Target, a GreA/GreB transcription elongation factor C-terminal domain-containing protein from the Parcubacteria group: MNQTLAHNIQNNSIAIGDWAQVKMPDGSIREFTLASPQEINPSQGKISNESPIGKALWGHVAGDICQYRVGPNSRELLILQVKKA

Starting design, a 92-residue minibinder: SKKEKLIEVFREQLELVEKLAEAEERRDREGVENVLGEMLNKLEEAKKKVPSKYLNIVEDAIIGILSIDYNQSEIIRKLIEKLLEKVKEEED

Here is the predicted structure of the unmutated complex.
Amino acid sequence: MNQTLAHNIQNNSIAIGDWAQVKMPDGSIREFTLASPQEINPSQGKISNESPIGKALWGHVAGDICQYRVGPNSRELLILQVKKA
Amino acid sequence: SKKEKLIEVFREQLELVEKLAEAEERRDREGVENVLGEMLNKLEEAKKKVPSKYLNIVEDAIIGILSIDYNQSEIIRKLIEKLLEKVKEEED
Repeated sequence: MNQTLAHNIQNNSIAIGDWAQVKMPDGSIREFTLASPQEINPSQGKISNESPIGKALWGHVAGDICQYRVGPNSRELLILQVKKA
Repeated sequence: SKKEKLIEVFREQLELVEKLAEAEERRDREGVENVLGEMLNKLEEAKKKVPSKYLNIVEDAIIGILSIDYNQSEIIRKLIEKLLEKVKEEED
């Protein structure tokens, strides 16, 4: 494999259909899948890519810290793992 | 009881969902954001007061609201109703 770190980042970046395991600000572990509009189901972790959490995850890779907002406050989540669809 | 207080919090959330739906119907983006913010603030306050066995349920509500774009108040209502049932099923 002559691929660089950039290759590994591209293979792990989050897009529609991809699954991500994250660490929430309270320390809990959550799992999300970015879903098409017909498949959105927050109870199953299937979230909109246009939602606050979905926007935060979009295009990021494992190891990234990304941010979303709760009212006037921003919150961080740590992407632990990404599984491509 | 703490269970009953949390049930009341979730009933308040359902009332806020009605206001959310009204703002969505008017296409009042500022109104939608204000109601969502109020919903999240009340859930964050409740999270500080509940026994640990309810923490995941309250956090699921917060995350669910954050997982939905505008114009999807029906999905939020179904989520809150499902989580209210989970609260009712938990042992005191």

The binder's third helix lay across a hydrophobic target surface including Met24, Phe32, Pro52, Ile53, Tyr68 and Val70, flanked by charged residues. All structures and binding changes described here were computed, not measured.

The first trial, Leu40Arg/Glu44Asp/Ile63Thr/Leu66Tyr, altered binder residues that respectively grazed target Gly71, paired with Arg75, packed against Met24, Phe32 and Ile53, and nestled among Pro52, Ile53, Tyr68 and Val70. The variant showed a predicted loss in affinity and was dropped. It could not be placed reliably, leaving the cause unresolved.

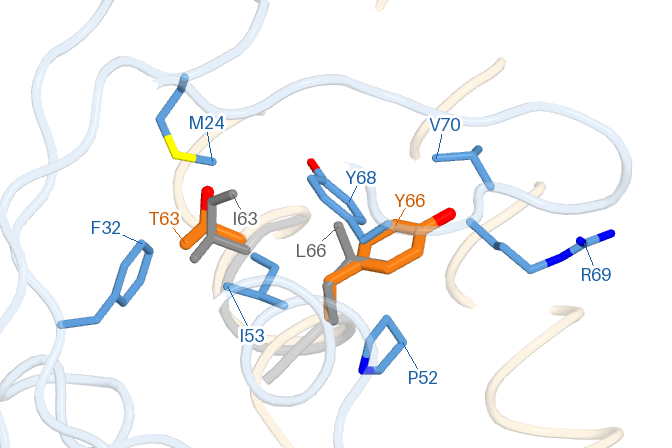
Leu66Tyr and Ile63Thr near target Phe32, Ile53 and Tyr68, with old side chains gray, new ones orange and target residues blue. The close-ups each come from a single predicted structure, whose polar contacts are dashed; only those that persist from model to model count as bonds in the text.

In Leu36Met/Glu59Met/Asp69Ser/Leu79Thr, Glu59 and Asp69 had sat near target Asp26 and Glu50, Leu79 had brushed Pro42 and Ser43, and Leu36 had lacked stable contacts. Predicted binding improved, and this became the working design. Met59 packed against target Asp26, Ser69 hydrogen-bonded to Ser48, and Met36 grazed Pro52. Relief of like-charge repulsion probably helped, although no mutation was isolated.

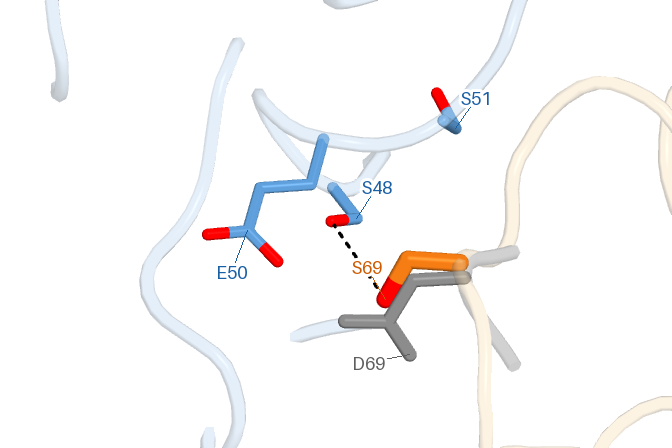
Asp69Ser with target Ser48, Glu50 and Ser51.

Leu40Val shortened a side chain resting on target Val70. The binder was predicted to bind better, and the mutation was kept. Val40 preserved that contact, while binder Met59 gained packing against target Met24 and Arg30, suggesting that the smaller residue let the helices settle more closely.

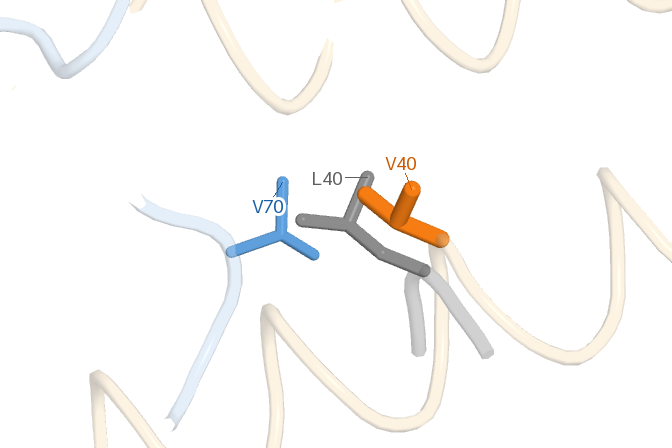
Leu40Val with target Val70.

Glu33Gln/Ile63Leu/Ser67Gln/Gln72Phe changed Ile63, which lay on target Arg30 and Phe32, and Ser67, which lay on Pro42 and Ile47 and bonded backbone to backbone with Ser48. Binder Gln72 made only glancing contacts, and Glu33 no lasting ones. Computed affinity decreased sharply, and the variant was rejected. The binder shifted: Gln33 bonded to target Gly71, but Leu63 moved onto Ile53, Tyr68 and Val70, and Gln67 lost the serine's contacts. Glutamine may have been too large for that position.

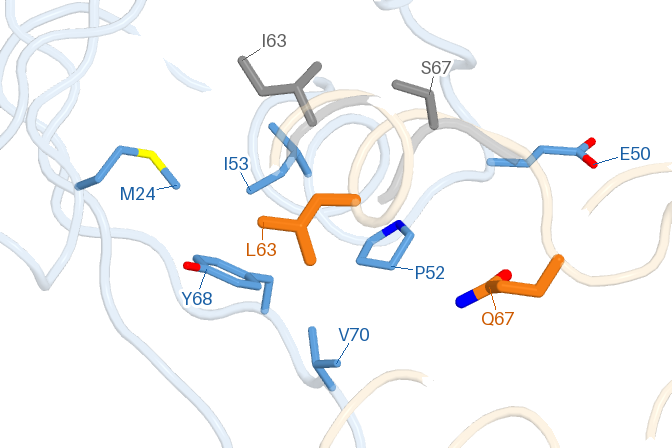
Ile63Leu and Ser67Gln near target Glu50, Pro52 and Ile53, with the old binder superposed on the new pose.

Glu33Arg/Glu44Ala/Ile63Val/Leu66Asn replaced uninvolved Glu33, the partner of target Arg75, and the hydrophobic residues lying on target Phe32 and Ile53. The set was strongly detrimental to predicted binding and was discarded. No dependable pose emerged, plausibly because a salt bridge and nonpolar surface were removed together.

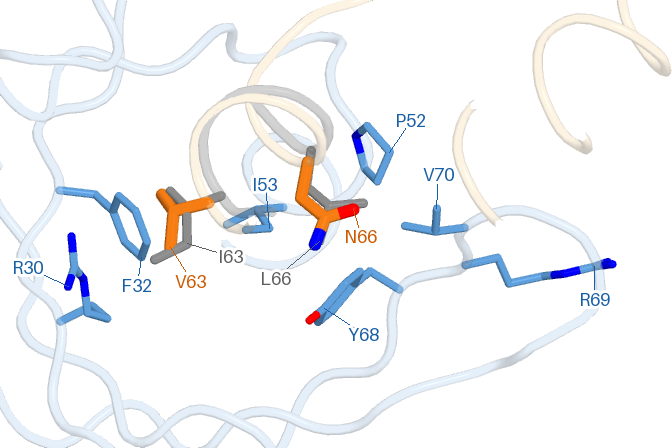
Leu66Asn and Ile63Val near target Phe32, Ile53 and Tyr68.

Glu33Ile/Gly37Tyr/Ile63Met/Leu66Phe revisited positions 33, 63 and 66 and added Gly37, which skimmed target Val70 and Gly71. Predicted affinity went down steeply, so the working design stood. The binder's placement was uncertain, and crowding by the aromatic rings was only a possible explanation.

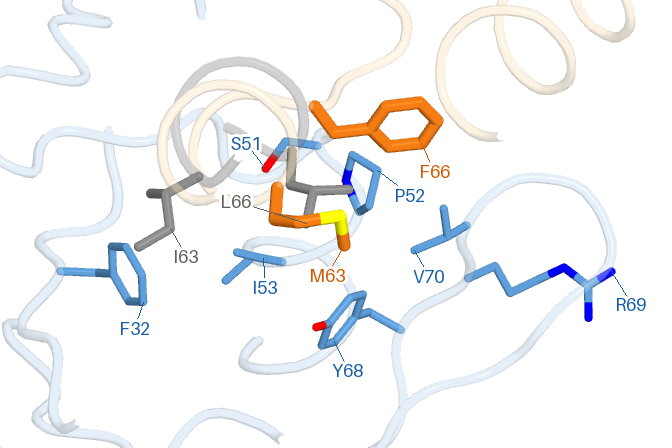
Leu66Phe and Ile63Met, superposed on the earlier pose, near target Phe32, Ile53 and Tyr68.

Glu33Asp shortened an acidic residue with no persistent target contact. It gave a computed gain in affinity and was adopted. Asp33 hydrogen-bonded to the backbone of target Gly71 through both its side chain and its backbone, and binder Asn41 gained a bond to target Asn73. The shorter, less flexible side chain may have suited close approach to this loop.

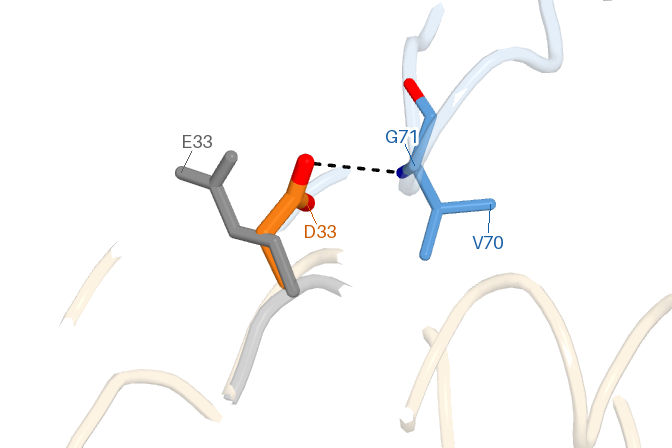
Glu33Asp with target Val70 and Gly71.

Asp33Glu/Gly37Ser/Gly64Ala/Leu66Asp reversed that change, enlarged glycines skimming target Gly71 and Pro42, and replaced the leucine lying on target Pro52, Ile53, Tyr68 and Val70. Modelled binding declined greatly, and the set was abandoned. The bonds to target Gly71 disappeared, and Asp66 hydrogen-bonded to Tyr68 but lost Pro52 and Val70. Placing a charge in this hydrophobic patch was probably costly.

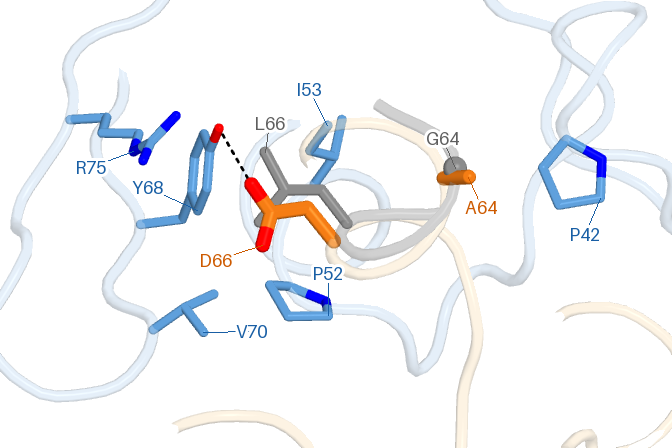
Leu66Asp and Gly64Ala near target Pro42, Ile53 and Tyr68.

Asn41Ser/Glu44Asp/Lys47Arg/Leu66Asp combined the same leucine substitution with changes to the partners of target Asn73, Arg75 and Asp26. The binder was predicted to bind far worse than the working design, which was retained. Both salt bridges survived, but the pose moved, Ser41 lost target Asn73, and Arg47 approached the like charge of target Arg30. Asp66 left the patch for target Glu50, consistent with a poor fit for charge there.

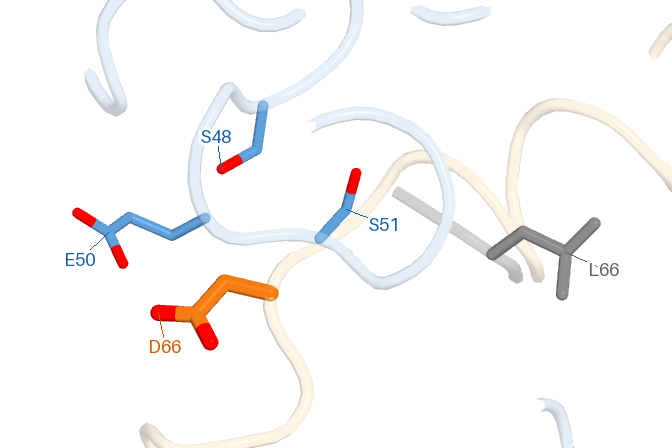
Leu66Asp near target Ser48, Glu50 and Ser51, with the old binder superposed on the new pose.

Asp33Ser/Leu66Ile/Ser67Lys/Ile68Leu altered the residues engaging target Gly71, Ile53 and Ser48, plus a loop residue brushing Pro42 and Pro52. Expected affinity decreased markedly, and nothing was carried forward. Without a credible pose, the loss could not be assigned to any one mutation.

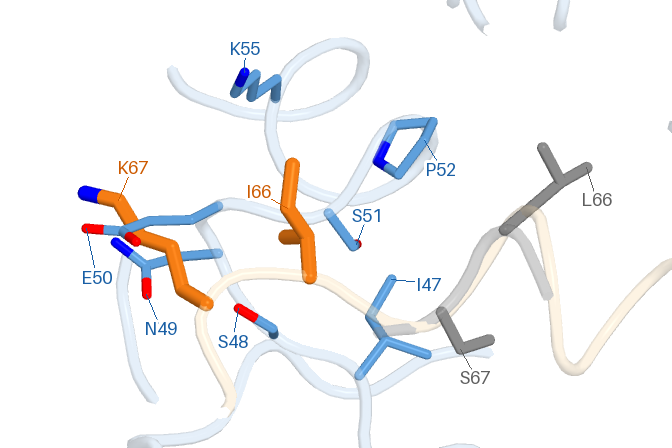
Leu66Ile and Ser67Lys, superposed on the earlier pose, near target Ile47, Ser48 and Pro52.

Lys2Val changed a first-helix residue with no stable target contact. It was essentially neutral for predicted binding and was not adopted. The valine likewise stayed out of the interface.

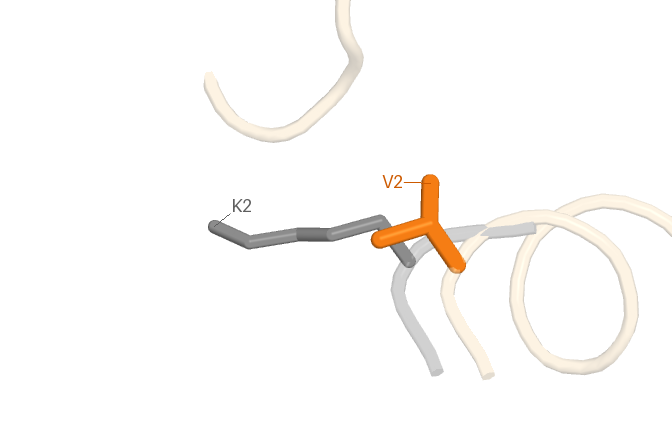
Lys2Val, with no target residue close enough to be drawn.

Gly37Thr/Met59Tyr/Asp60Glu/Leu66Phe changed the glycine skimming target Gly71, the methionine on Met24, Asp26 and Arg30, the aspartate paired with Arg30, and the leucine on Ile53. Predicted affinity went down, and the variant was set aside. Glu60 kept the salt bridge, Thr37 reached target Pro72, and Phe66 held the hydrophobic patch. However, Tyr59 retained only target Asp26, and binder Val40 and Lys47 lost target Val70 and Asp26, suggesting that added bulk disturbed neighboring contacts.

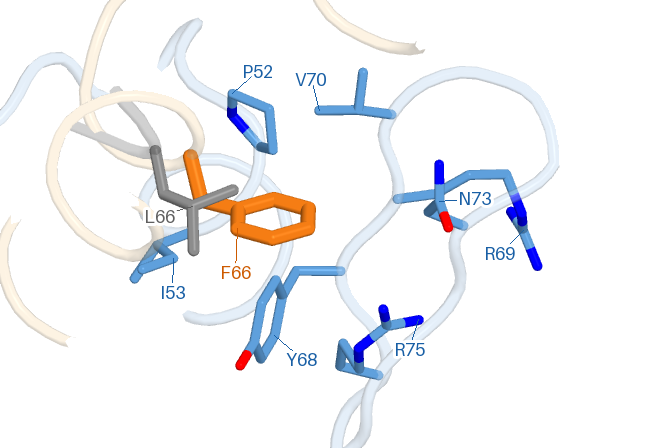
Leu66Phe near target Pro52, Ile53, Tyr68 and Val70.

Val40Thr/Ile63Leu/Ser67Tyr/Ser69Gly replaced residues packed against target Val70, Phe32, Ile47 and Glu50, respectively. The variant showed a large computed loss in affinity and was dropped. It had no reliable pose, although, as with glutamine and lysine, a large residue at binder position 67 may have been hard to accommodate.

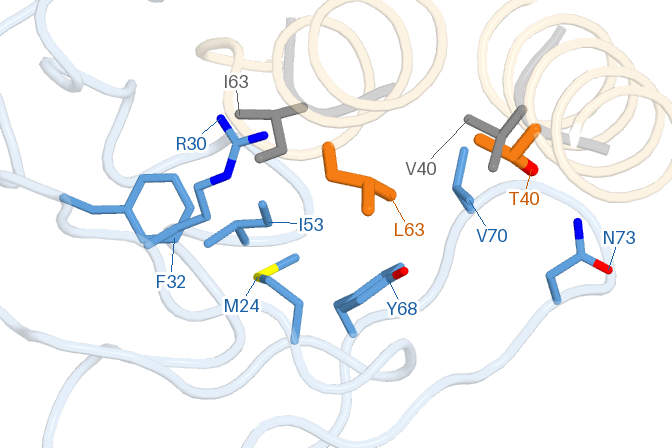
Ile63Leu and Val40Thr, superposed on the earlier pose, near target Arg30, Phe32 and Val70.

Ser67Ala removed the hydroxyl from the residue lying on target Pro42 and Ile47 and backbone-bonded to Ser48. Predicted binding declined, so serine stayed. Alanine preserved all these contacts, which therefore did not explain the loss.

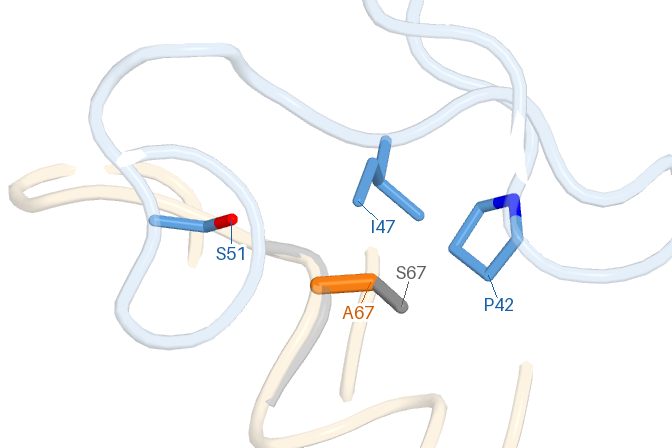
Ser67Ala with target Pro42, Ile47 and Ser51.

In Lys2Val/Lys47Leu/Gly64Ala/Tyr70Phe, Lys47 had formed a salt bridge with target Asp26 and Gly64 had grazed Pro42, while binder Lys2 and Tyr70 had no regular partners. The variant was predicted to bind better and became the working design. Leu47 packed against target Asp26 and Ala64 against Pro42, although binder Met59 and Ser69 lost packing on target Arg30 and Glu50. The new packing, or alanine's preference for helices, may have contributed; only Lys2Val had been tested alone, with little effect.

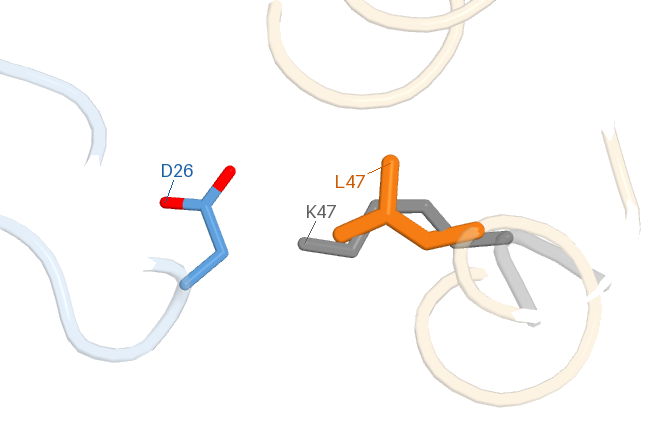
Lys47Leu with target Asp26.

Leu66Trp enlarged the residue seated among target Pro52, Ile53, Tyr68 and Val70. Modelled affinity decreased sharply, and leucine was retained. Tryptophan kept the backbone bonds to target Ser51 and Ile53 and reached Met24, but lost Pro52. The site apparently required leucine's size and shape as well as its hydrophobicity.

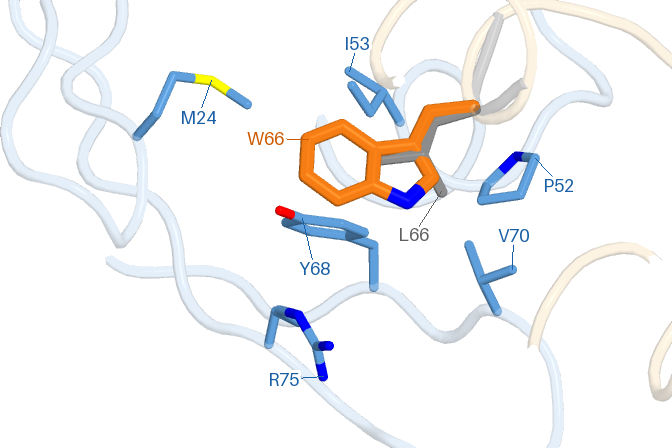
Leu66Trp near target Met24, Pro52, Ile53 and Tyr68.

The best design carried Lys2Val/Glu33Asp/Leu36Met/Leu40Val/Lys47Leu/Glu59Met/Gly64Ala/Asp69Ser/Tyr70Phe/Leu79Thr. It was predicted to bind far better than the starting design, with a confidently modelled interface.

Final design: SVKEKLIEVFREQLELVEKLAEAEERRDREGVDNVMGEMVNKLEEALKKVPSKYLNIVMDAIIAILSISFNQSEIIRKTIEKLLEKVKEEED

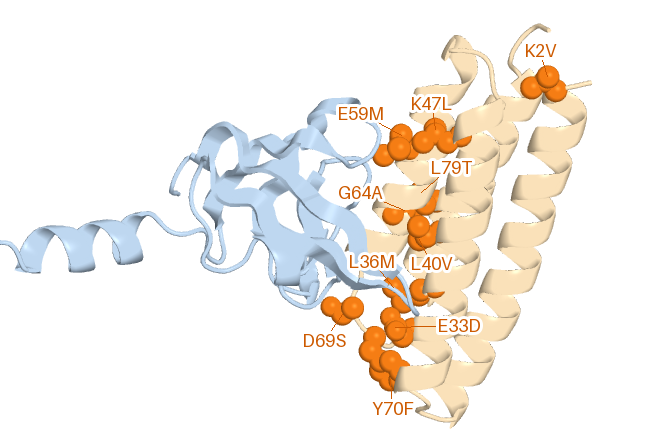
The final complex, with the target pale blue, the binder pale orange and side chains differing from the start as orange spheres.

The predictions favored a hydrophobic center of moderate size, with binder Leu66 among target Pro52, Ile53, Tyr68 and Val70, and binder Ile63 on target Arg30 and Phe32. Beside it, they favored serine at binder position 67, whose backbone bonded to target Ser48. Further packing came from binder Met36, Val40, Ala64 and Ile75, on target Pro52, Val70, Pro42 and the Ile40/Pro42 pair, respectively. At the rim, the models favored a short acidic residue at binder position 33 for target Gly71 and uncharged residues at 47, 59 and 69 near target Asp26 and Glu50. They retained binder Asn41, Glu44 and Asp60 opposite target Asn73, Arg75 and Arg30.

The predictions argued against acidic side chains facing the target's acids, bulky or polar replacements for binder Leu66, and replacing binder Ser67. Apart from Leu66Trp and Ser67Ala, these cautions, like the preference for Ile63, rested on combined mutations and were correspondingly less certain.